# Minibinder design against a Streptomyces SnoaL-like protein

The target was a SnoaL-like domain-containing protein from Streptomyces.

Target sequence: MSDPCVSRSESSYRDVQEAAFRRVCDAMGSHDLDALVSVYTEDVHFVDKTLRWDLHGRDELRDHFGLWFAATSRLGMSALDRVHAAGRAAFLWRTFGTVLSGQRFDVPGTSLFTFTAAGQISHETVQWNLADLPDQAARDMGLRPAAASELFVAPVANGRGTEAARLVERHRARRKGIPEHHQG

Starting minibinder: MTLREVIFRVLELFRETAEKQKDSMSEGEKAEFRKNARQFLGVLIVLAIEAGEDITEEEVQELYDSLPEV

Predicted complex (target, then binder):
């Protein structure tokens, strides 16, 4: 007879949870949206506390990850640390890649997962620091972080949003100033 | 899907979020939501322009004006 103790060992649910997270990471790395949503239950509840997005079901989750897939040429995710418990886990991760502009990003964040007995994710709450995105964009544009933060978070009511567009237009114009007749 | 299309989908998500949550947010949470939504939108706009999307200065202002009020 099998041992009727507290259940499988800690390594049992740990292994299941690690496998689920690895499947998410693999799907993100291959831009495989079908594989990604299959790790979640059909009625999954996904909450991004940073953006306050509250998503229900695989269809809404597909729309969410689809935006990230559409915005990136390369996308990856890996664990930095984790804590496992029966039916739940917390992962400290980094999400990284290259957006379609060619700009690279590397954003740390955290996820709190709830798992079904079958090992699928039924709930995920995500939190990350939104300021990391403009800070990284500013470095690529040669701006100091304070200037980028001011540029991106300046009150829209003051029309400061057009400053971001002007800055990018100046950058674009510098690229166009490169002579074309050099092609050889 | 283009980054311009991503921007419009993101705006829809923020409008839905505001509709569902603004009455339950504290003043501090509203301020944080406004800041985060502007910042996320701003990053997406910059990235779209860098990727070659034809977004005019007038359109940038219209996009920011489209963010929901909370």
């Amino acid at each position: 007879m099998s041992d009727p103790c507290v259940s499988r060992s800690e390594s049992s649910y740990r292994d299941v949870q690690e496998a689920a997270f690895r499947r998410v990471c693999d799907a993100m790395g291959s831009h495989d949206l079908d594989a990604l949503v299959s790790v979640y239950t059909e009625d999954v509840h996904f909450v991004d506390k940073t953006l306050r997005w509250d998503l229900h079901g695989r269809d809404e989750l597909r729309d969410h990850f689809g935006l990230w897939f559409a915005a990136t040429s390369r996308l990856g995710m890996s664990a930095l640390d984790r804590v496992h418990a029966a039916g739940r886990a917390a992962f400290l991760w980094r999400t990284f890649g290259t957006v379609l502009s060619g700009q690279r990003f590397d954003v740390p964040g955290t996820s709190l997962f709830t798992f079904t007995a079958a090992g699928q994710i039924s709930h995920e709450t995500v939190q990350w620091n939104l300021a990391d995105l403009p800070d990284q964009a500013a470095r690529d544009m040669g701006l100091r972080p304070a200037a980028a933060s001011e540029l991106f978070v300046a009150p829209v009511a003051n029309g400061r949003g057009t400053e971001a567009a002007r800055l990018v237009e100046r950058h674009r114009a510098r690229r166009k100033g490169i002579p074309e007749h050099h092609q050889g | 899907m283009t980054l311009r299309e991503v921007i419009f989908r993101v705006l829809e998500l923020f409008r839905e979020t505001a509709e569902k949550q603004k009455d339950s947010m504290s003043e501090g949470e509203k301020a944080e939501f406004r800041k985060n939504a502007r910042q996320f939108l701003g990053v997406l706009i910059v990235l779209a322009i860098e990727a070659g999307e034809d977004i005019t200065e007038e359109e940038v202002q219209e996009l920011y004006d489209s963010l929901p009020e909370v």

All structures and changes in binding described here were predicted, not measured.

## Glu29 to Tyr

Mutating Glu29 to Tyr in the binder's second helix sent modelled binding sharply downward. The glutamate had only grazed target Arg52, and the candidate could not be placed reliably on the target. Losing a negative charge near the arginine, or adding a bulky ring, may have mattered, but so faint a contact hardly explained the drop.

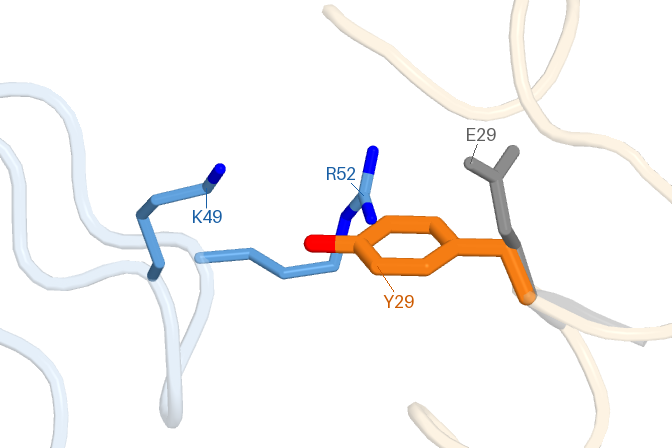
Glu29 to Tyr overlaid on the earlier pose, with the old side chain gray, the new one orange and target Lys49 and Arg52 blue. The close-ups each come from a single predicted structure, whose polar contacts are dashed; the text follows the consensus of the predictions, so the two can differ.

## Val10 to Ile, Ile49 to Phe and Glu57 to Asp

The predicted outcome of Val10 to Ile, Ile49 to Phe and Glu57 to Asp, one mutation in each helix, was a large loss. Binder Val10 had rested on target Trp53, Ile49 on Ala165 and Val168, and Glu57 on Arg166. The candidate had no dependable pose. Enlarging two packed side chains might have crowded the interface, though no mutation could be singled out.

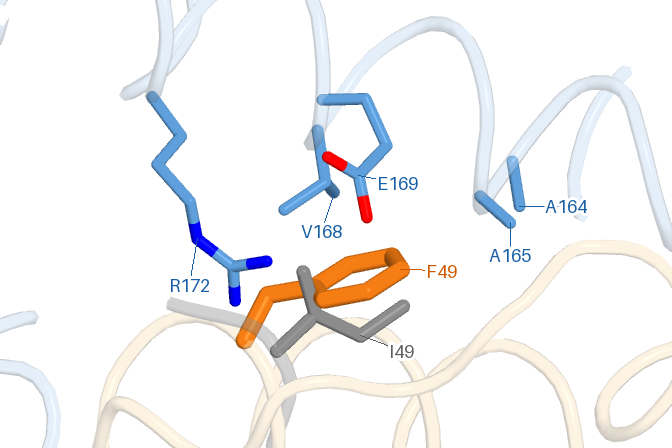
Ile49 to Phe overlaid on the earlier pose, near target Ala165, Val168 and Arg172.

## Phe33 to Tyr, Ile49 to Glu and Glu57 to Arg

Adding Phe33 to Tyr, Ile49 to Glu and Glu57 to Arg was expected to make binding much weaker. Binder Phe33, in the second helix, had packed against target Arg52, and no convincing complex emerged for the candidate. Glu49 would bring charge to the nonpolar Ala165 and Val168 patch of the target, while Arg57 would face the like-charged Arg166. Either could have contributed.

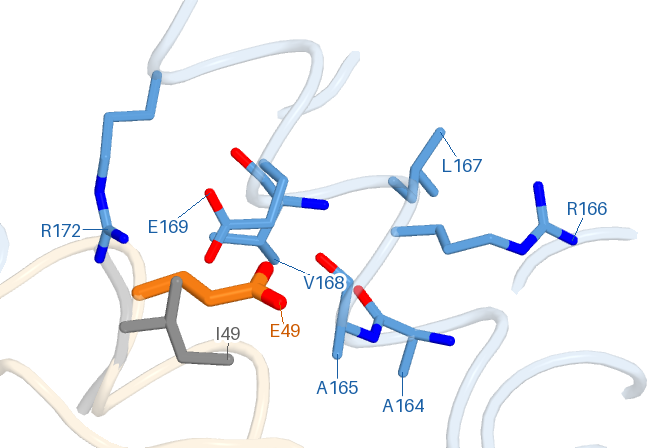
Ile49 to Glu overlaid on the earlier pose, among target Ala165, Val168, Glu169 and Arg172.

## Gln21 to Leu

Gln21 to Leu in the first helix was predicted to lower affinity greatly. The binder's glutamine had hydrogen-bonded to target Arg52, including its backbone, and the leucine candidate's position was left uncertain. A leucine side chain can neither donate nor accept hydrogen bonds, which suggested that this site needed the polar amide.

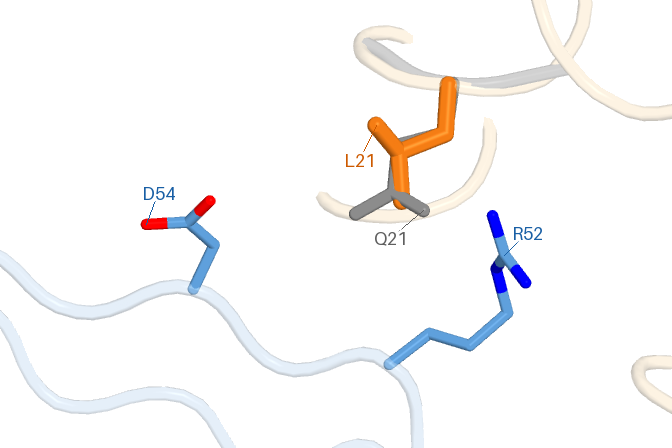
Gln21 to Leu overlaid on the earlier pose, beside target Arg52 and Asp54.

## Leu3 to Tyr

The candidate bearing Leu3 to Tyr, near the start of the first helix, was modelled as engaging the target far less tightly than the working design. The leucine had nestled against target Ala71 and Leu100. With tyrosine, the model found no trustworthy arrangement, perhaps because this nonpolar spot depended on leucine's particular shape.

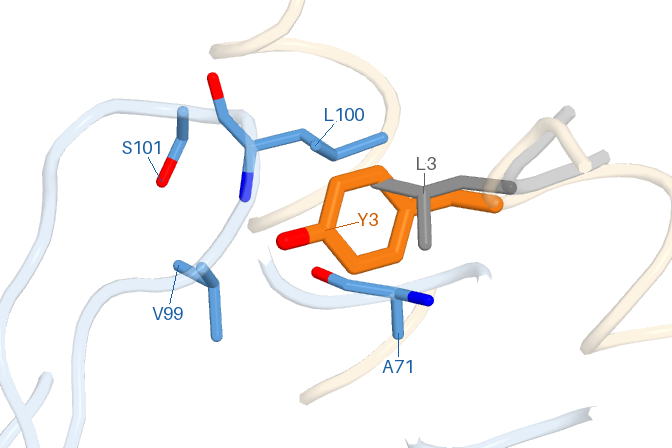
Leu3 to Tyr overlaid on the earlier pose, near target Ala71, Val99 and Leu100.

## Arg34 to Lys, Gln39 to Met and Leu47 to Tyr

With Arg34 to Lys, Gln39 to Met and Leu47 to Tyr, all in the second helix, the candidate was predicted to associate more readily than the working design. Position 34 had no lasting target contact before or after. Met39 kept the glutamine's packing on target Leu130 and Val153, and Tyr47 kept the leucine's on Val99 and Gln103. Elsewhere, binder Glu50 gained a hydrogen bond to target His171, while Phe40, Val46 and Ile49 lost some packing.

Methionine plausibly suited its nonpolar neighbors better than an amide, and tyrosine offered a broader face, but their shares could not be separated. All three mutations entered the working design.

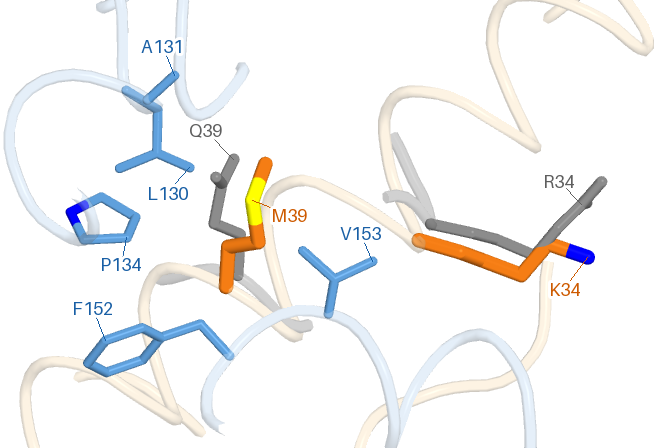
Gln39 to Met and Arg34 to Lys, with target Leu130, Ala131, Pro134 and Val153.

## Leu3 to Met, Arg9 to Tyr and Asp54 to Leu

After Leu3 to Met, Arg9 to Tyr and Asp54 to Leu, computed binding fell far below that of the working design. Binder Arg9, in the first helix, had formed a salt bridge with target Asp63 and lain against Leu67. The binder's Asp54, in a loop, had merely brushed target Arg172. The candidate lacked a credible pose. It had removed both charges and again disturbed Leu3's fit against target Ala71 and Leu100, leaving several possible causes.

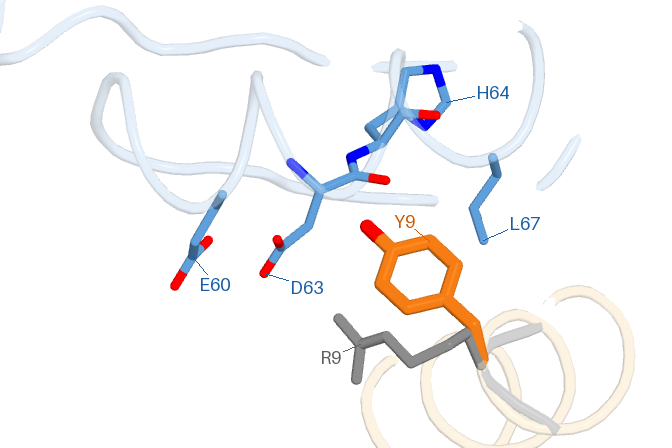
Arg9 to Tyr overlaid on the earlier pose, near target Asp63, His64 and Leu67.

## Phe14 to Leu, Gln21 to Met and Asn36 to Arg

Together, Phe14 to Leu, Gln21 to Met and Asn36 to Arg produced a heavy predicted loss. Binder Phe14, in the first helix, had covered target Leu51 and Trp53. Asn36, in the second, had hydrogen-bonded to the backbone of target Thr50 and touched Leu130. How the candidate would sit was unresolved. Like leucine, Met21 could not replace the amide's bonds to target Arg52, although the smaller Leu14 and longer Arg36 might also have hurt.

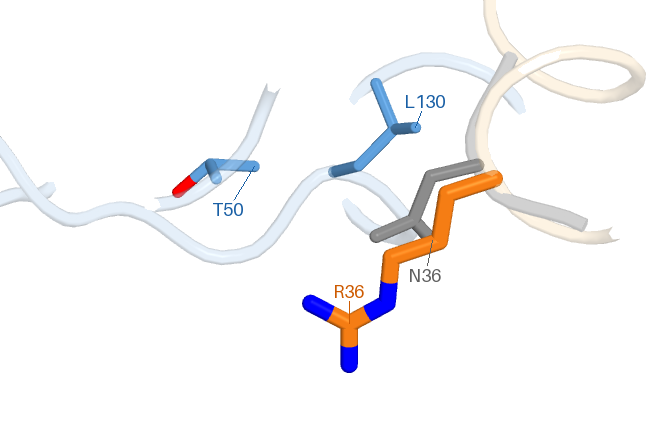
Asn36 to Arg overlaid on the earlier pose, beside target Thr50 and Leu130.

## Phe14 to Met, Gln61 to His and Tyr64 to Phe

Introducing Phe14 to Met, Gln61 to His and Tyr64 to Phe was predicted to weaken binding considerably. Met14 did not maintain the ring's contacts with target Leu51 and Trp53. In the third helix, His61 lost the glutamine's hydrogen bond to the backbone of target Gly161, and position 64 shifted from target Pro155 to Val156 and Ala164. Binder Val10 and Asn36 also lost packing. An aromatic requirement at position 14 would fit both replacements tried, but neither was tested alone.

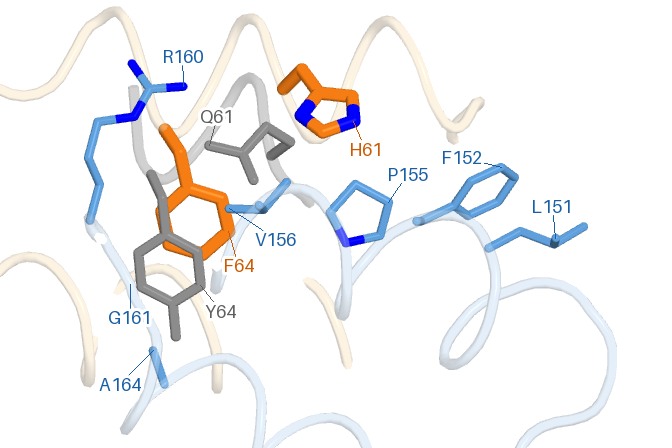
Gln61 to His and Tyr64 to Phe, with target Pro155, Val156, Gly161 and Ala164.

## Glu50 to Met

Glu50 to Met, near the end of the second helix, was expected to raise affinity. The glutamate had made a salt bridge with target Arg175 and a hydrogen bond to His171, and had packed on Ser101 and Met141. Methionine gave these up and lay against target Gln103, Val168 and His171. Binder Leu3 and Val6 gained packing, while Arg9 lost its salt bridge and Gln21 and Met39 lost some packing.

Burying a charge is costly, so a flexible nonpolar chain may have suited this site even without the polar bonds. Met50 was carried forward.

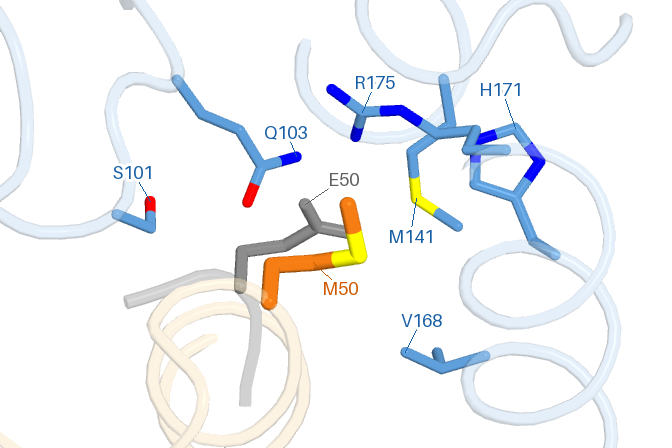
Glu50 to Met among target Ser101, Gln103, Val168, His171 and Arg175.

## Leu13 to Ile

The candidate with Leu13 to Ile in the first helix was computed to bind about as tightly as the working design. Both side chains rested on target Trp53, although binder Val6 lost touch with target Ala71, and Phe40 with Leu133. The tryptophan apparently accepted either branching pattern. The mutation was not kept.

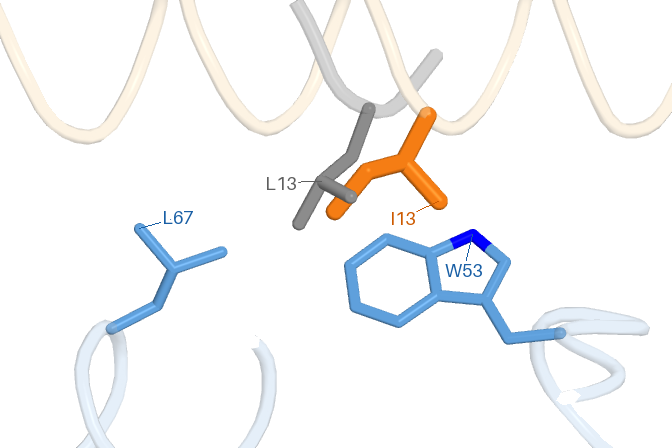
Leu13 to Ile beside target Trp53 and Leu67.

## Ile49 to Leu

With Ile49 to Leu in the second helix, predicted ease of association was essentially unchanged. Leucine preserved the packing on target Val168, and among small shifts elsewhere, binder Arg9 regained its salt bridge to target Asp63. A similarly sized aliphatic residue seemed sufficient here, whereas Phe and Glu had appeared only in much poorer combinations. The working design retained Ile49.

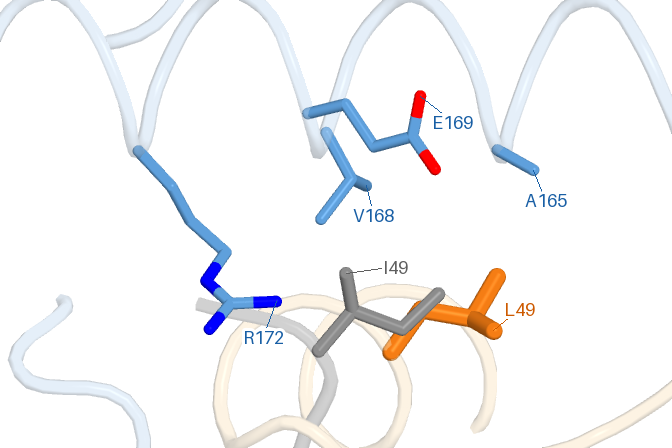
Ile49 to Leu near target Ala165, Val168, Glu169 and Arg172.

## Met25 to Ala

Met25 to Ala, in the loop between the first two helices, moved modelled binding steeply downward. Methionine had packed against target Arg52, which alanine scarcely reached. Binder Gln21 also lost its hydrogen bond to that arginine's backbone, and Leu3 and Val6 lost some packing. The long side chain probably helped hold the arrangement around Arg52 together.

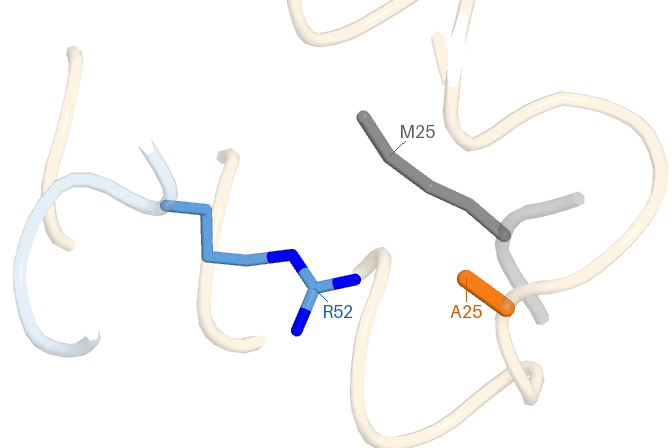
Met25 to Ala next to target Arg52.

## Phe40 to Ile

The outcome of Phe40 to Ile in the second helix was a loss in predicted binding. The ring had occupied a pocket lined by target Leu51, Trp53, Trp68, Leu130 and Leu133, of which isoleucine reached only Leu130. Binder Val43 and Tyr47 picked up contacts with target Pro134 and Ala137, respectively, but these apparently could not compensate for an underfilled pocket.

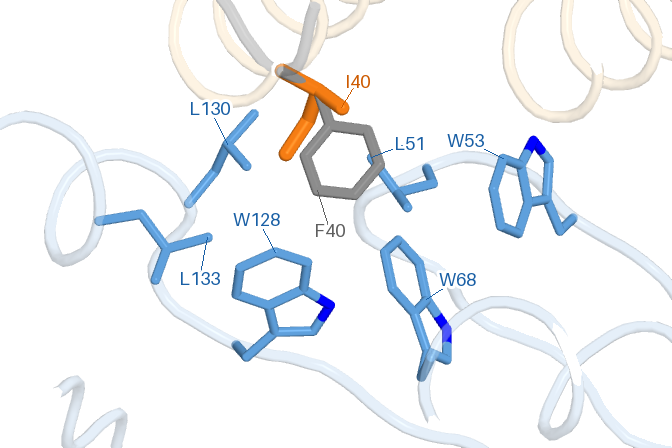
Phe40 to Ile with target Leu51, Trp53, Trp68, Trp128, Leu130 and Leu133.

## Arg9 to Met, Phe40 to Ile and Gly52 to Leu

Adding Arg9 to Met, Phe40 to Ile and Gly52 to Leu was expected to leave binding far weaker. Binder Arg9 had lain on target Leu67, and Gly52, in the loop after the second helix, had skimmed Arg172. No pose could be assigned with confidence. The drop exceeded that for Ile40 alone, implicating at least one other mutation. Replacing the glycine may have strained the loop.

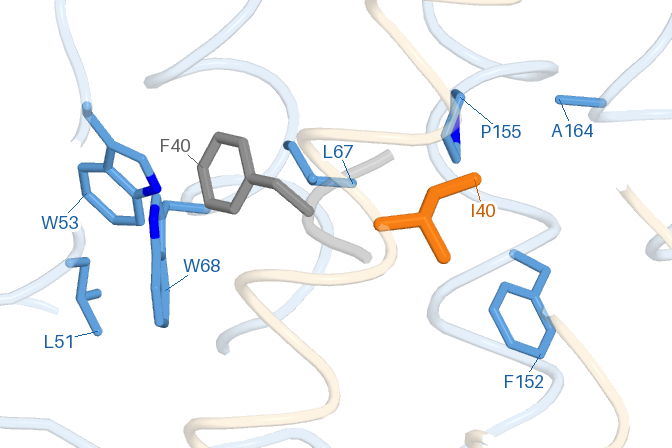
Phe40 to Ile in this combination, with target Leu51, Trp53, Leu67 and Trp68.

## Leu13 to Lys

Leu13 to Lys in the first helix was predicted to increase affinity. Lysine still packed on target Trp53. Binder Arg38, Phe40 and Val43 gained contacts with target Ala157, Trp128 and Pro134, respectively, while Val6 lost Ala70 and Ala71. Lysine can lay its carbon chain on a ring and keep its charge in water or near the aromatic face, an option leucine and isoleucine lack. That might explain the gain, though the contacts did not establish it. Lys13 joined the working design.

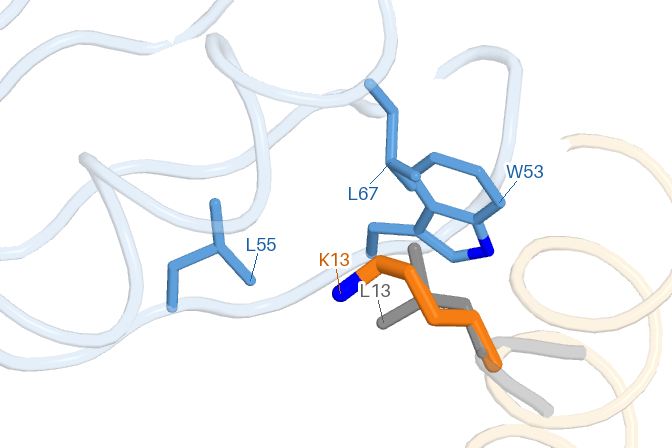
Leu13 to Lys with target Trp53, Leu55 and Leu67.

## The resulting design

The best design carried Leu13 to Lys, Arg34 to Lys, Gln39 to Met, Leu47 to Tyr and Glu50 to Met. Its predicted binding was far better than the starting minibinder's, and its interface was modelled with confidence.

Final sequence: MTLREVIFRVLEKFRETAEKQKDSMSEGEKAEFKKNARMFLGVLIVYAIMAGEDITEEEVQELYDSLPEV

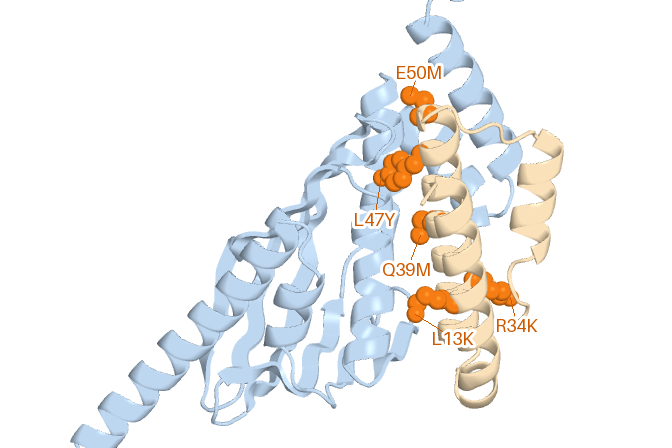
The final complex, with the target pale blue, the binder pale orange and the mutated side chains as orange spheres.

## What the predictions favored

The predictions favored a large aromatic at binder position 40, filling the pocket that included target Trp53, Trp68 and Leu130. Binder Val10, Phe14 and Lys13 also covered Trp53, with lysine preferred over leucine or isoleucine at position 13. Target Arg52 called for a hydrogen-bonding amide at position 21 and a long side chain at 25. Binder Phe33 lay alongside, and Asn36 bonded to the nearby Thr50 backbone.

Elsewhere the preference was mostly nonpolar: Leu3 against target Ala71 and Leu100, and Ile or Leu at 49 and Met at 50 against target Val168. Binder Met39 and Tyr47 were supported only as part of a combination with Lys34.

The mutations to avoid, by prediction, were shrinking Met25 or Phe40, removing Gln21's amide, and placing tyrosine at position 3 or 29. Replacing Arg9, Phe14 or Glu57 also looked risky, although that evidence came only from combined mutations.